# Editing a minibinder against an isochorismatase-like domain-containing protein

Target, isochorismatase-like domain-containing protein: MYRSGDTTGLALVVIDMINTYDHEDAELLVPSARRIVPVVADLIGRARAAETPVIYANDNFGAWRSHHGELVDAALATRHADLVEPIRPDEDSLFVVKARHSVFYETPLTYLLWHLGVGHVVLSGQVTEQCILYSALDAHIRHLEVTVPRDAVASIHPQLGSAALEMMERNMGARIVTAEEIDLTGP

Starting binder: GDTVYEMWQVFDSEIAQEDMLEEFRRVLEEEGYDGVTVEIVDVDMPDSYHLLVVIDLSEDSDVDDLEVVRLLNDAVAERGLNPNNYFSRRRRR

Backbone model:
């Protein structure tokens, strides 16, 4: 009962955007995050309208046993709730809790993508030179096609973010584009 | 409405899947949760074994999905397994 290897689907992966912004480098990150939130929100809305999977992959910030709802509630209770409210998970959004850095490390994301028939991920969110970069490498190793909207990723250090985007393109075959250039209706 | 919370707990062995099926059902019964089901899900992927937990969140349900998830995480951790190895979704039926 085998099917064709149908991995032509696309998923939007929203990385670490459910955030309280009370960590050490938050003040360096907030201006970049504020700039991208409207773009990420637009990507999410377009993906939902096209019935393209939206997967939230979010650090649990050291919590051992986190229901994703606790992460959302905590982020919405802070002075930066305006960075979270436009991009909060809706019904039918999928949620994966991760530890640090790559969204693939010790998570079921590989299985989830396979189950959804996804061979192409759009990586959006933060931080460009950290979780985005490391996740792009892991996706590349797993033979997933990677697109990164350069206007929908946030950096702590702009020069490192720019270098990370170049590394993703040159070394990992990622397609670096604007969010407007991405067709979320899939292949 | 007819809202549910779905949790796919993932294991890397059939033995762990079967042991945790029994344990999840046991702890849920001990705590008296009526609106929670646990079933084995056949996945077409080698070395990946899943339990699907469905928590009824309808207005008539008294079930707190946060408390259920914590209970199940504790059960997984007590066996030395990774309690965060799951994906989840909150949806209307």
């Amino acid at each position: 009962m085998y099917r064709s290897g149908d991995t032509t689907g696309l998923a939007l992966v929203v990385i670490d955007m459910i955030n309280t912004y009370d960590h050490e480098d938050a003040e360096l990150l907030v201006p970049s995050a504020r700039r991208i939130v409207p773009v990420v929100a637009d990507l999410i809305g377009r993906a939902r309208a096209a019935e393209t999977p939206v997967i939230y992959a979010n650090d649990n910030f050291g919590a051992w046993r986190s229901h994703h709802g606790e992460l959302v509630d905590a982020a919405l209770a802070t002075r930066h709730a305006d960075l979270v409210e436009p991009i909060r998970p809706d019904e039918d959004s999928l949620f994966v809790v991760k530890a640090r850095h790559s969204v693939f490390y010790e998570t079921p994301l590989t299985y989830l993508l396979w189950h959804l028939g996804v061979g192409h991920v759009v990586l959006s969110g933060q931080v460009t030179e950290q979780c985005i970069l490391y996740s792009a490498l892991d996706a590349h190793i797993r033979h997933l096609e990677v697109t990164v909207p350069r206007d929908a990723v946030a950096s702590i250090h702009p020069q490192l973010g720019s270098a990370a985007l170049e590394m993703m393109e040159r070394n990992m075959g990622a397609r670096i584009v604007t969010a407007e250039e991405i067709d979320l209706t899939g292949p | 409405g007819d809202t549910v919370y779905e949790m796919w707990q993932v294991f890397d062995s059939e033995i762990a899947q079967e042991d945790m099926l029994e344990e999840f059902r046991r702890v849920l019964e001990e705590e008296g949760y009526d609106g929670v089901t646990v079933e084995i899900v056949d996945v077409d992927m080698p070395d990946s074994y899943h339990l699907l937990v469905v928590i009824d969140l309808s207005e008539d349900s008294d079930v707190d999905d946060l408390e259920v998830v914590r209970l199940l995480n504790d059960a997984v951790a007590e066996r030395g397994l990774n309690p965060n190895n799951y994906f989840s979704r909150r949806r209307r039926r």

Every structure and outcome here is a computed prediction, and none has been measured.

## Y5→I/N82→D

The predicted effect of Y5→I/N82→D on binding, judged against the starting design, is a large reduction. Binder Y5, in the first strand, rests against target H67 and H68, while loop residue N82 only grazes target E106. Losing the aromatic ring is a plausible cause, but the mutant has no reliable pose and the edits cannot be separated.

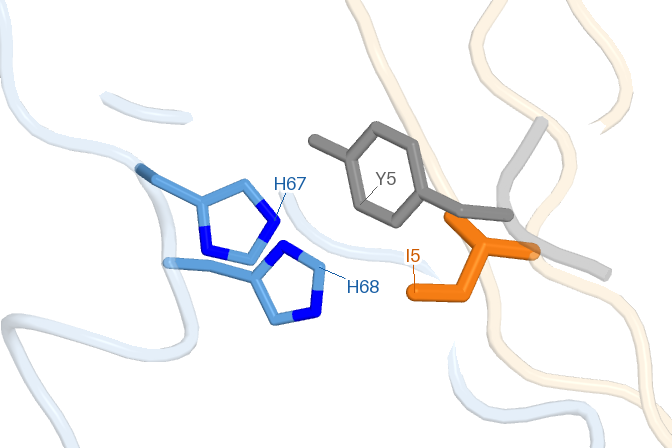
Y5→I beside target H67 and H68, with the old side chain gray, the new one orange and target residues blue. Dashes in these pictures mark polar contacts in a single prediction; only those that persist from model to model count as bonds in the text.

## S88→Y

Swap in S88→Y and the design ends up a far weaker binder in the prediction. Binder S88, in the fourth strand, hydrogen-bonds to target H68 and pairs backbones with target F95. The mutant cannot be placed with confidence, perhaps because tyrosine is too bulky to sit so close to the target.

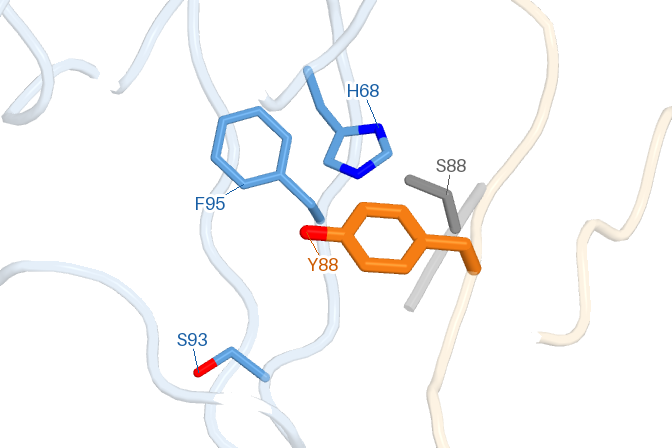
S88→Y with target H68, S93 and F95.

## M45→E/A77→M

Predicted affinity following M45→E/A77→M decreases sharply from that of the start. Binder M45 reaches from a loop to target Y111 and W114, and A77, in the second helix, meets target W64. No dependable complex emerges. Glutamate may cover the rings less well than methionine, or the larger residue at 77 may crowd the tryptophan.

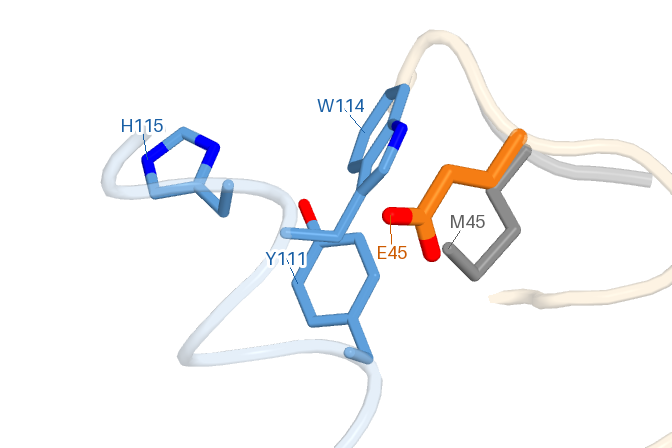
M45→E, laid onto the earlier design's pose, with target Y111, W114 and H115.

## D65→P/L66→S

If the binder takes on D65→P/L66→S, its engagement with the target is expected to be severely impaired. In the binder's second helix, D65 hydrogen-bonds to target H67, and L66 lies against target H67 and E70. The mutant's placement is uncertain. Proline, which lacks a backbone amide hydrogen, may disturb the helix.

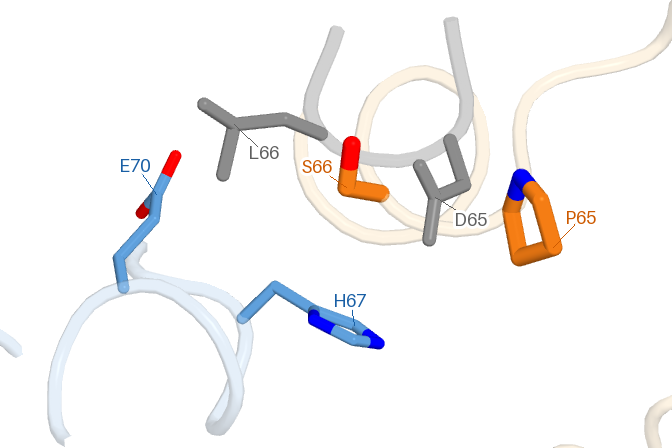
D65→P/L66→S with target H67 and E70.

## F87→V

Versus the start, still the best design so far, F87→V is predicted to bind about equally well. Binder F87, in the fourth strand, nestles among target P108, Y111 and L112. Valine trades Y111 for target L94 and V96, while binder N84 loses its hydrogen bond to the backbone of target W64. This nonpolar patch seems to accept either hydrophobic side chain, and the edit is not kept.

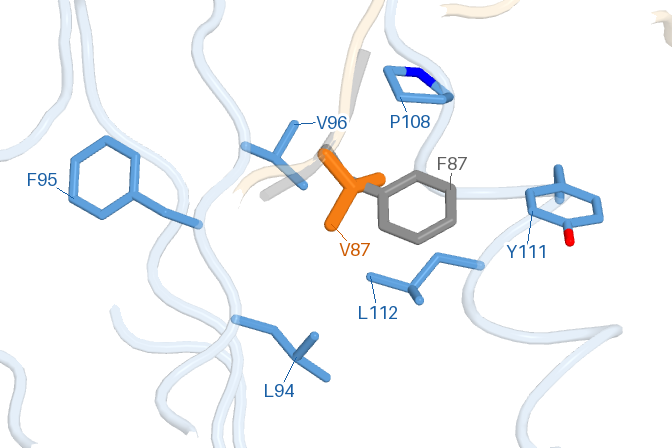
F87→V with target L94, F95, V96, P108, Y111 and L112.

## P83→Y/N85→E

Basically, P83→Y/N85→E pushes predicted binding steeply downward. Binder loop residue P83 leans on target W64, while N85 only brushes target E106, T107 and P108. Without a trustworthy pose, the reasons are guesses: the loop may need proline's rigidity, or the new glutamate may repel E106.

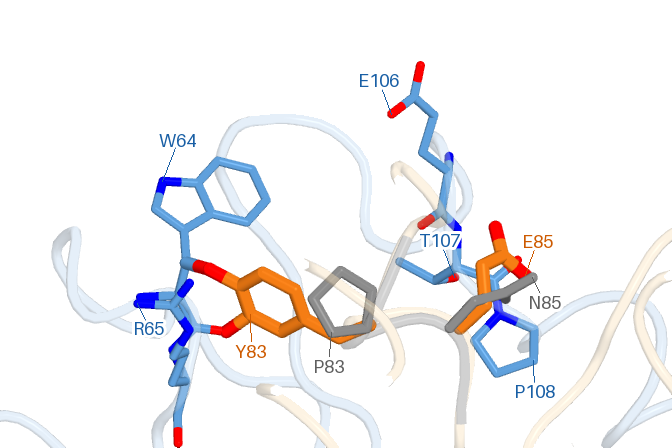
P83→Y/N85→E with target W64, R65, E106, T107 and P108.

## D44→Y

The computed effect of D44→Y, judged against the start, is a large reduction in binding. Binder D44 touches target W114 from a loop. Tyrosine might seem a natural partner for tryptophan, yet the mutant finds no convincing pose. The contacts do not explain why.

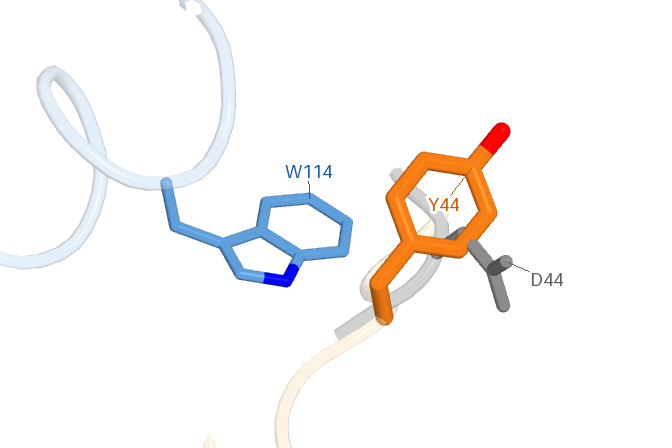
D44→Y beside target W114.

## V69→A/R89→K

Swap in V69→A/R89→K and the modelled binder ends up weaker. Binder helix position 69 still touches target H67, and strand position 89 still touches target D92 and L94. However, hydrogen bonds disappear from binder N84 to the target W64 backbone and from binder S88 to target H68. The smaller side chains may let the interface shift.

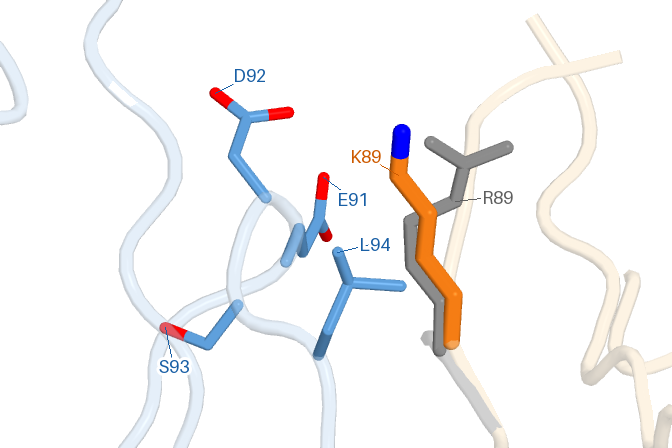
R89→K with target E91, D92, S93 and L94.

## L66→H

Predicted affinity following L66→H, with the start as reference, is roughly maintained. Histidine takes over leucine's contacts with target H67 and E70, although binder R70 loses its salt bridge to that glutamate. Position 66 apparently need not be hydrophobic. The start remains the best design so far.

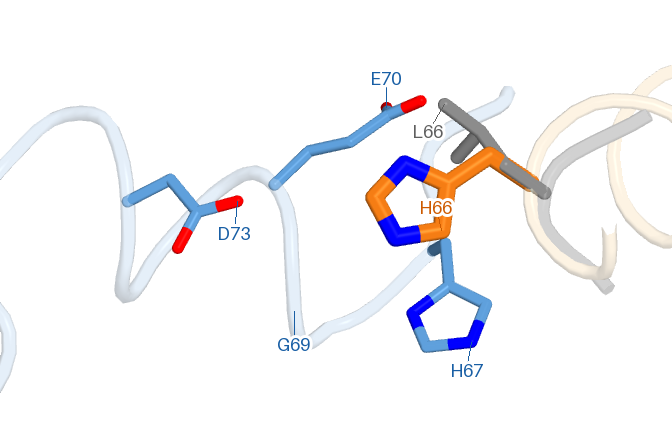
L66→H with target H67, G69, E70 and D73.

## D65→Y/L66→R

If the binder takes on D65→Y/L66→R, its predicted engagement is greatly impaired. The original residues both sit against target H67, and the mutant has no credible docking arrangement. Two large side chains side by side may be more than this spot can hold.

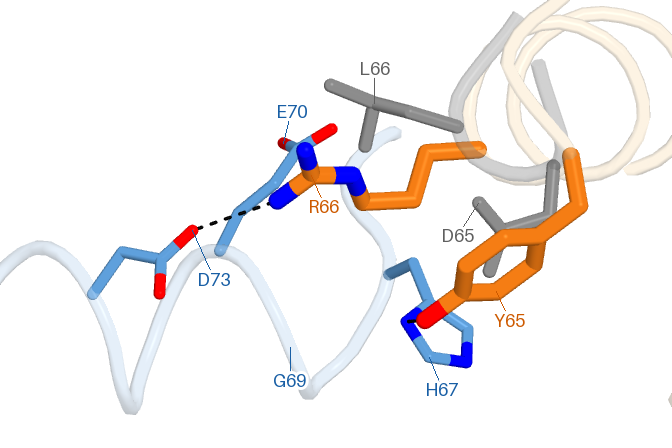
D65→Y/L66→R with target H67, G69, E70 and D73.

## L66→S/R90→F

Versus the start, L66→S/R90→F is predicted to bind better. Binder S66 keeps leucine's contacts and adds a hydrogen bond to target E70. In the fourth strand, F90 retains the backbone bond to target D92 and lays its ring against target H67 and H68. Either gain could outweigh the lost bond between binder N84 and the target W64 backbone. This mutant becomes the best design so far, which also casts suspicion on proline in the earlier D65→P/L66→S pair.

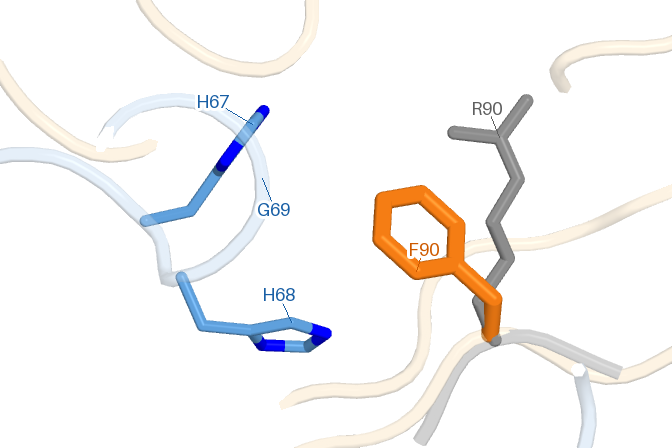
R90→F with target H67, H68 and G69.

## D42→E/N84→E

D42→E/N84→E pushes computed binding far below that of the best design so far. Both edits lie in binder loops, where D42 has no lasting target contact and N84 now rests on target V97. The mutant's pose is unresolved. A longer, charged residue at 84 is the likelier problem, though neither edit is tested alone.

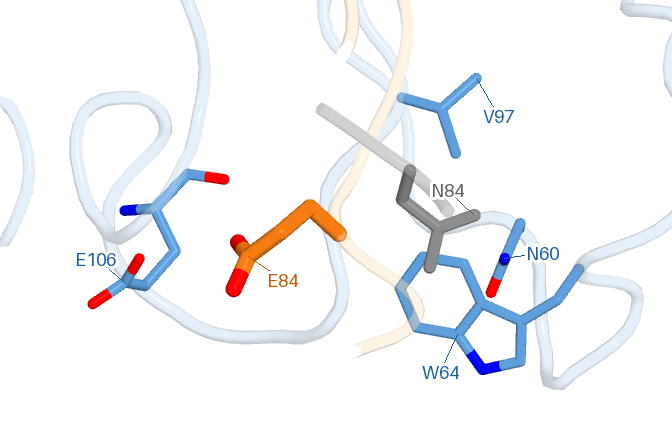
N84→E with target N60, W64, V97 and E106.

## H50→V/D65→L

The predicted effect of H50→V/D65→L on binding, judged against the best design so far, is a large improvement. Binder position 50, in the third strand, still meets target Y111, and position 65 still meets target H67, now without a hydrogen bond. Aliphatic side chains may suit these rings better than polar ones, though the credit cannot be divided.

Elsewhere, binder S66 gives up its packing on target H67 and E70 but gains a hydrogen bond to H67. Binder N73 bonds to the target W64 backbone, and binder M45 reaches target T110. Both edits are carried forward.

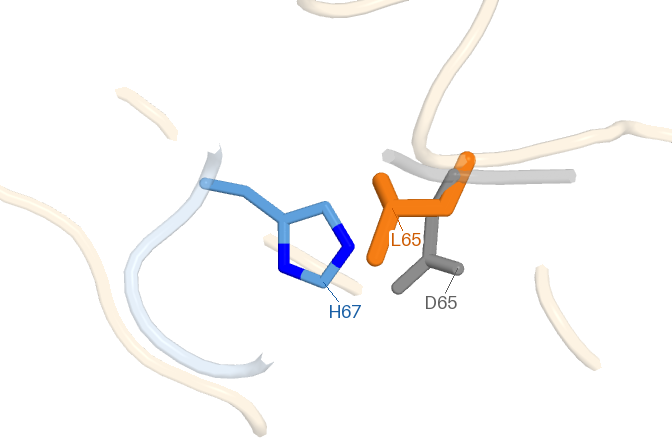
D65→L beside target H67.

## V69→I

Swap in V69→I and the mutant is expected to bind much like the best design so far. Isoleucine touches target H67 as valine does. Binder M45 gains contact with target Y2, while binder Y5 stops packing against target H68. The extra carbon brings no clear benefit, so valine stays.

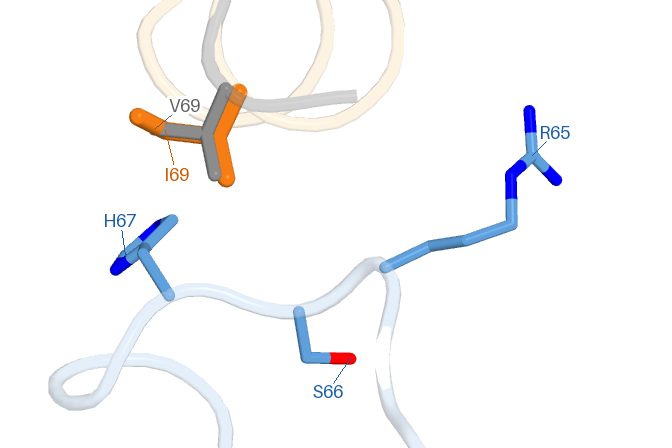
V69→I with target R65, S66 and H67.

## V43→D

Modelled affinity following V43→D, with the best design so far as reference, increases. Binder loop residue V43 lies against target Y111 and W114. Aspartate preserves both contacts and hydrogen-bonds to Y111, plausibly exploiting the tyrosine's polar hydroxyl. Binder Y5 also gains hydrogen bonds to target H68, and binder W8 meets target H115, although binder M45 leaves target T110. The edit is kept.

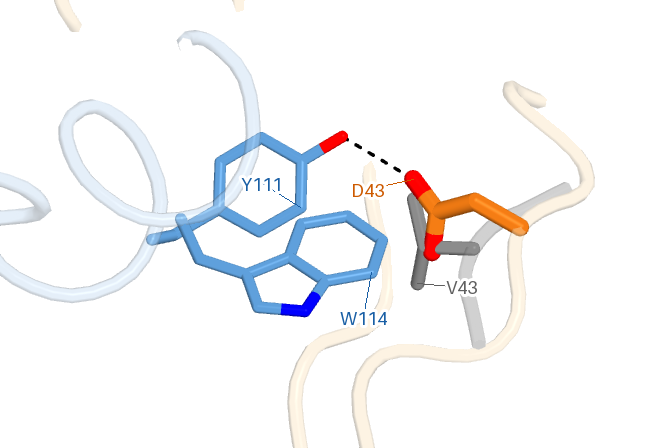
V43→D with target Y111 and W114.

## F87→H/R89→K

If the binder takes on F87→H/R89→K, its engagement is predicted to be impaired. Binder F87 spans target L94, P108, Y111 and L112, whereas histidine reaches only L112. Lysine keeps arginine's contacts, but hydrogen bonds vanish from binder Y5 to target H68 and from binder N84 to target N60. A polar ring probably suits this patch poorly. Still, both mutants carrying R89→K fare worse, so lysine may contribute. Neither edit is kept.

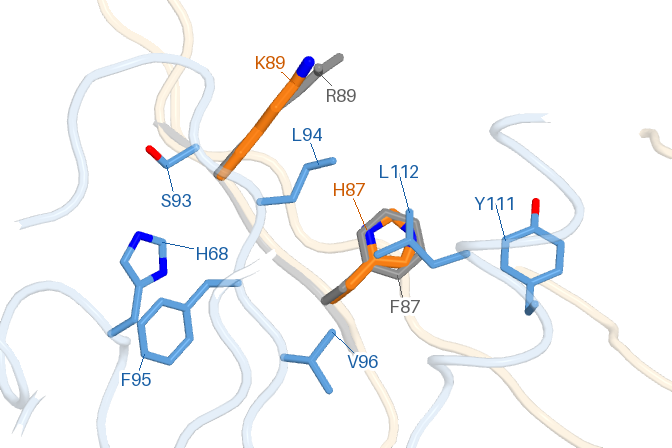
F87→H/R89→K with target H68, S93, L94, F95, V96, Y111 and L112.

## What the predictions favor

The best design overall carries V43→D/H50→V/D65→L/L66→S/R90→F and is predicted to bind far better than the start, with a confidently modelled interface.

Its sequence: GDTVYEMWQVFDSEIAQEDMLEEFRRVLEEEGYDGVTVEIVDDDMPDSYVLLVVIDLSEDSDVDLSEVVRLLNDAVAERGLNPNNYFSRFRRR

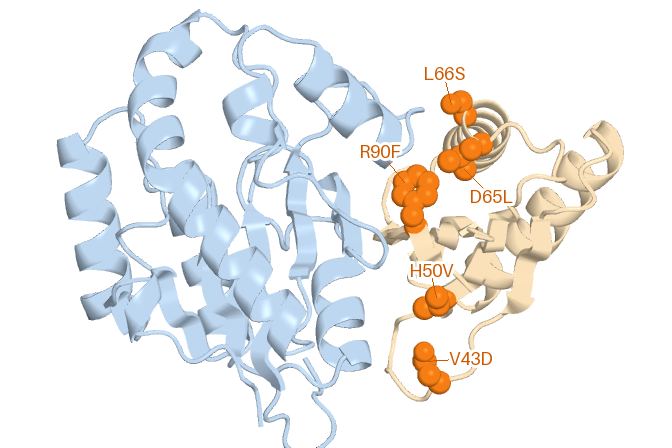
The whole final complex, with the target pale blue, the binder pale orange and side chains that differ from the start as orange spheres.

Around target Y111 and W114, the predictions favor nonpolar binder residues at 45 and 50, with a hydrogen-bonding aspartate at 43. The neighboring patch at target P108 and L112 prefers a hydrophobic residue at binder 87, either phenylalanine or valine.

Around target H67, H68 and E70, they favor aromatics at binder 5 and 90, aliphatic side chains at 65 and 69, and small hydrogen-bonding serines at 66 and 88. Binder 88 and 90 also anchor the fourth strand to the target through their backbones, while binder A77, P83 and N84 cover target W64.

The clearest things to avoid are tyrosines at binder 44 and 88. Paired edits give less certain evidence, but they also argue against proline or tyrosine at 65, added bulk at 77 or 83, glutamate at 45, 84 or 85, histidine at 87 and lysine at 89.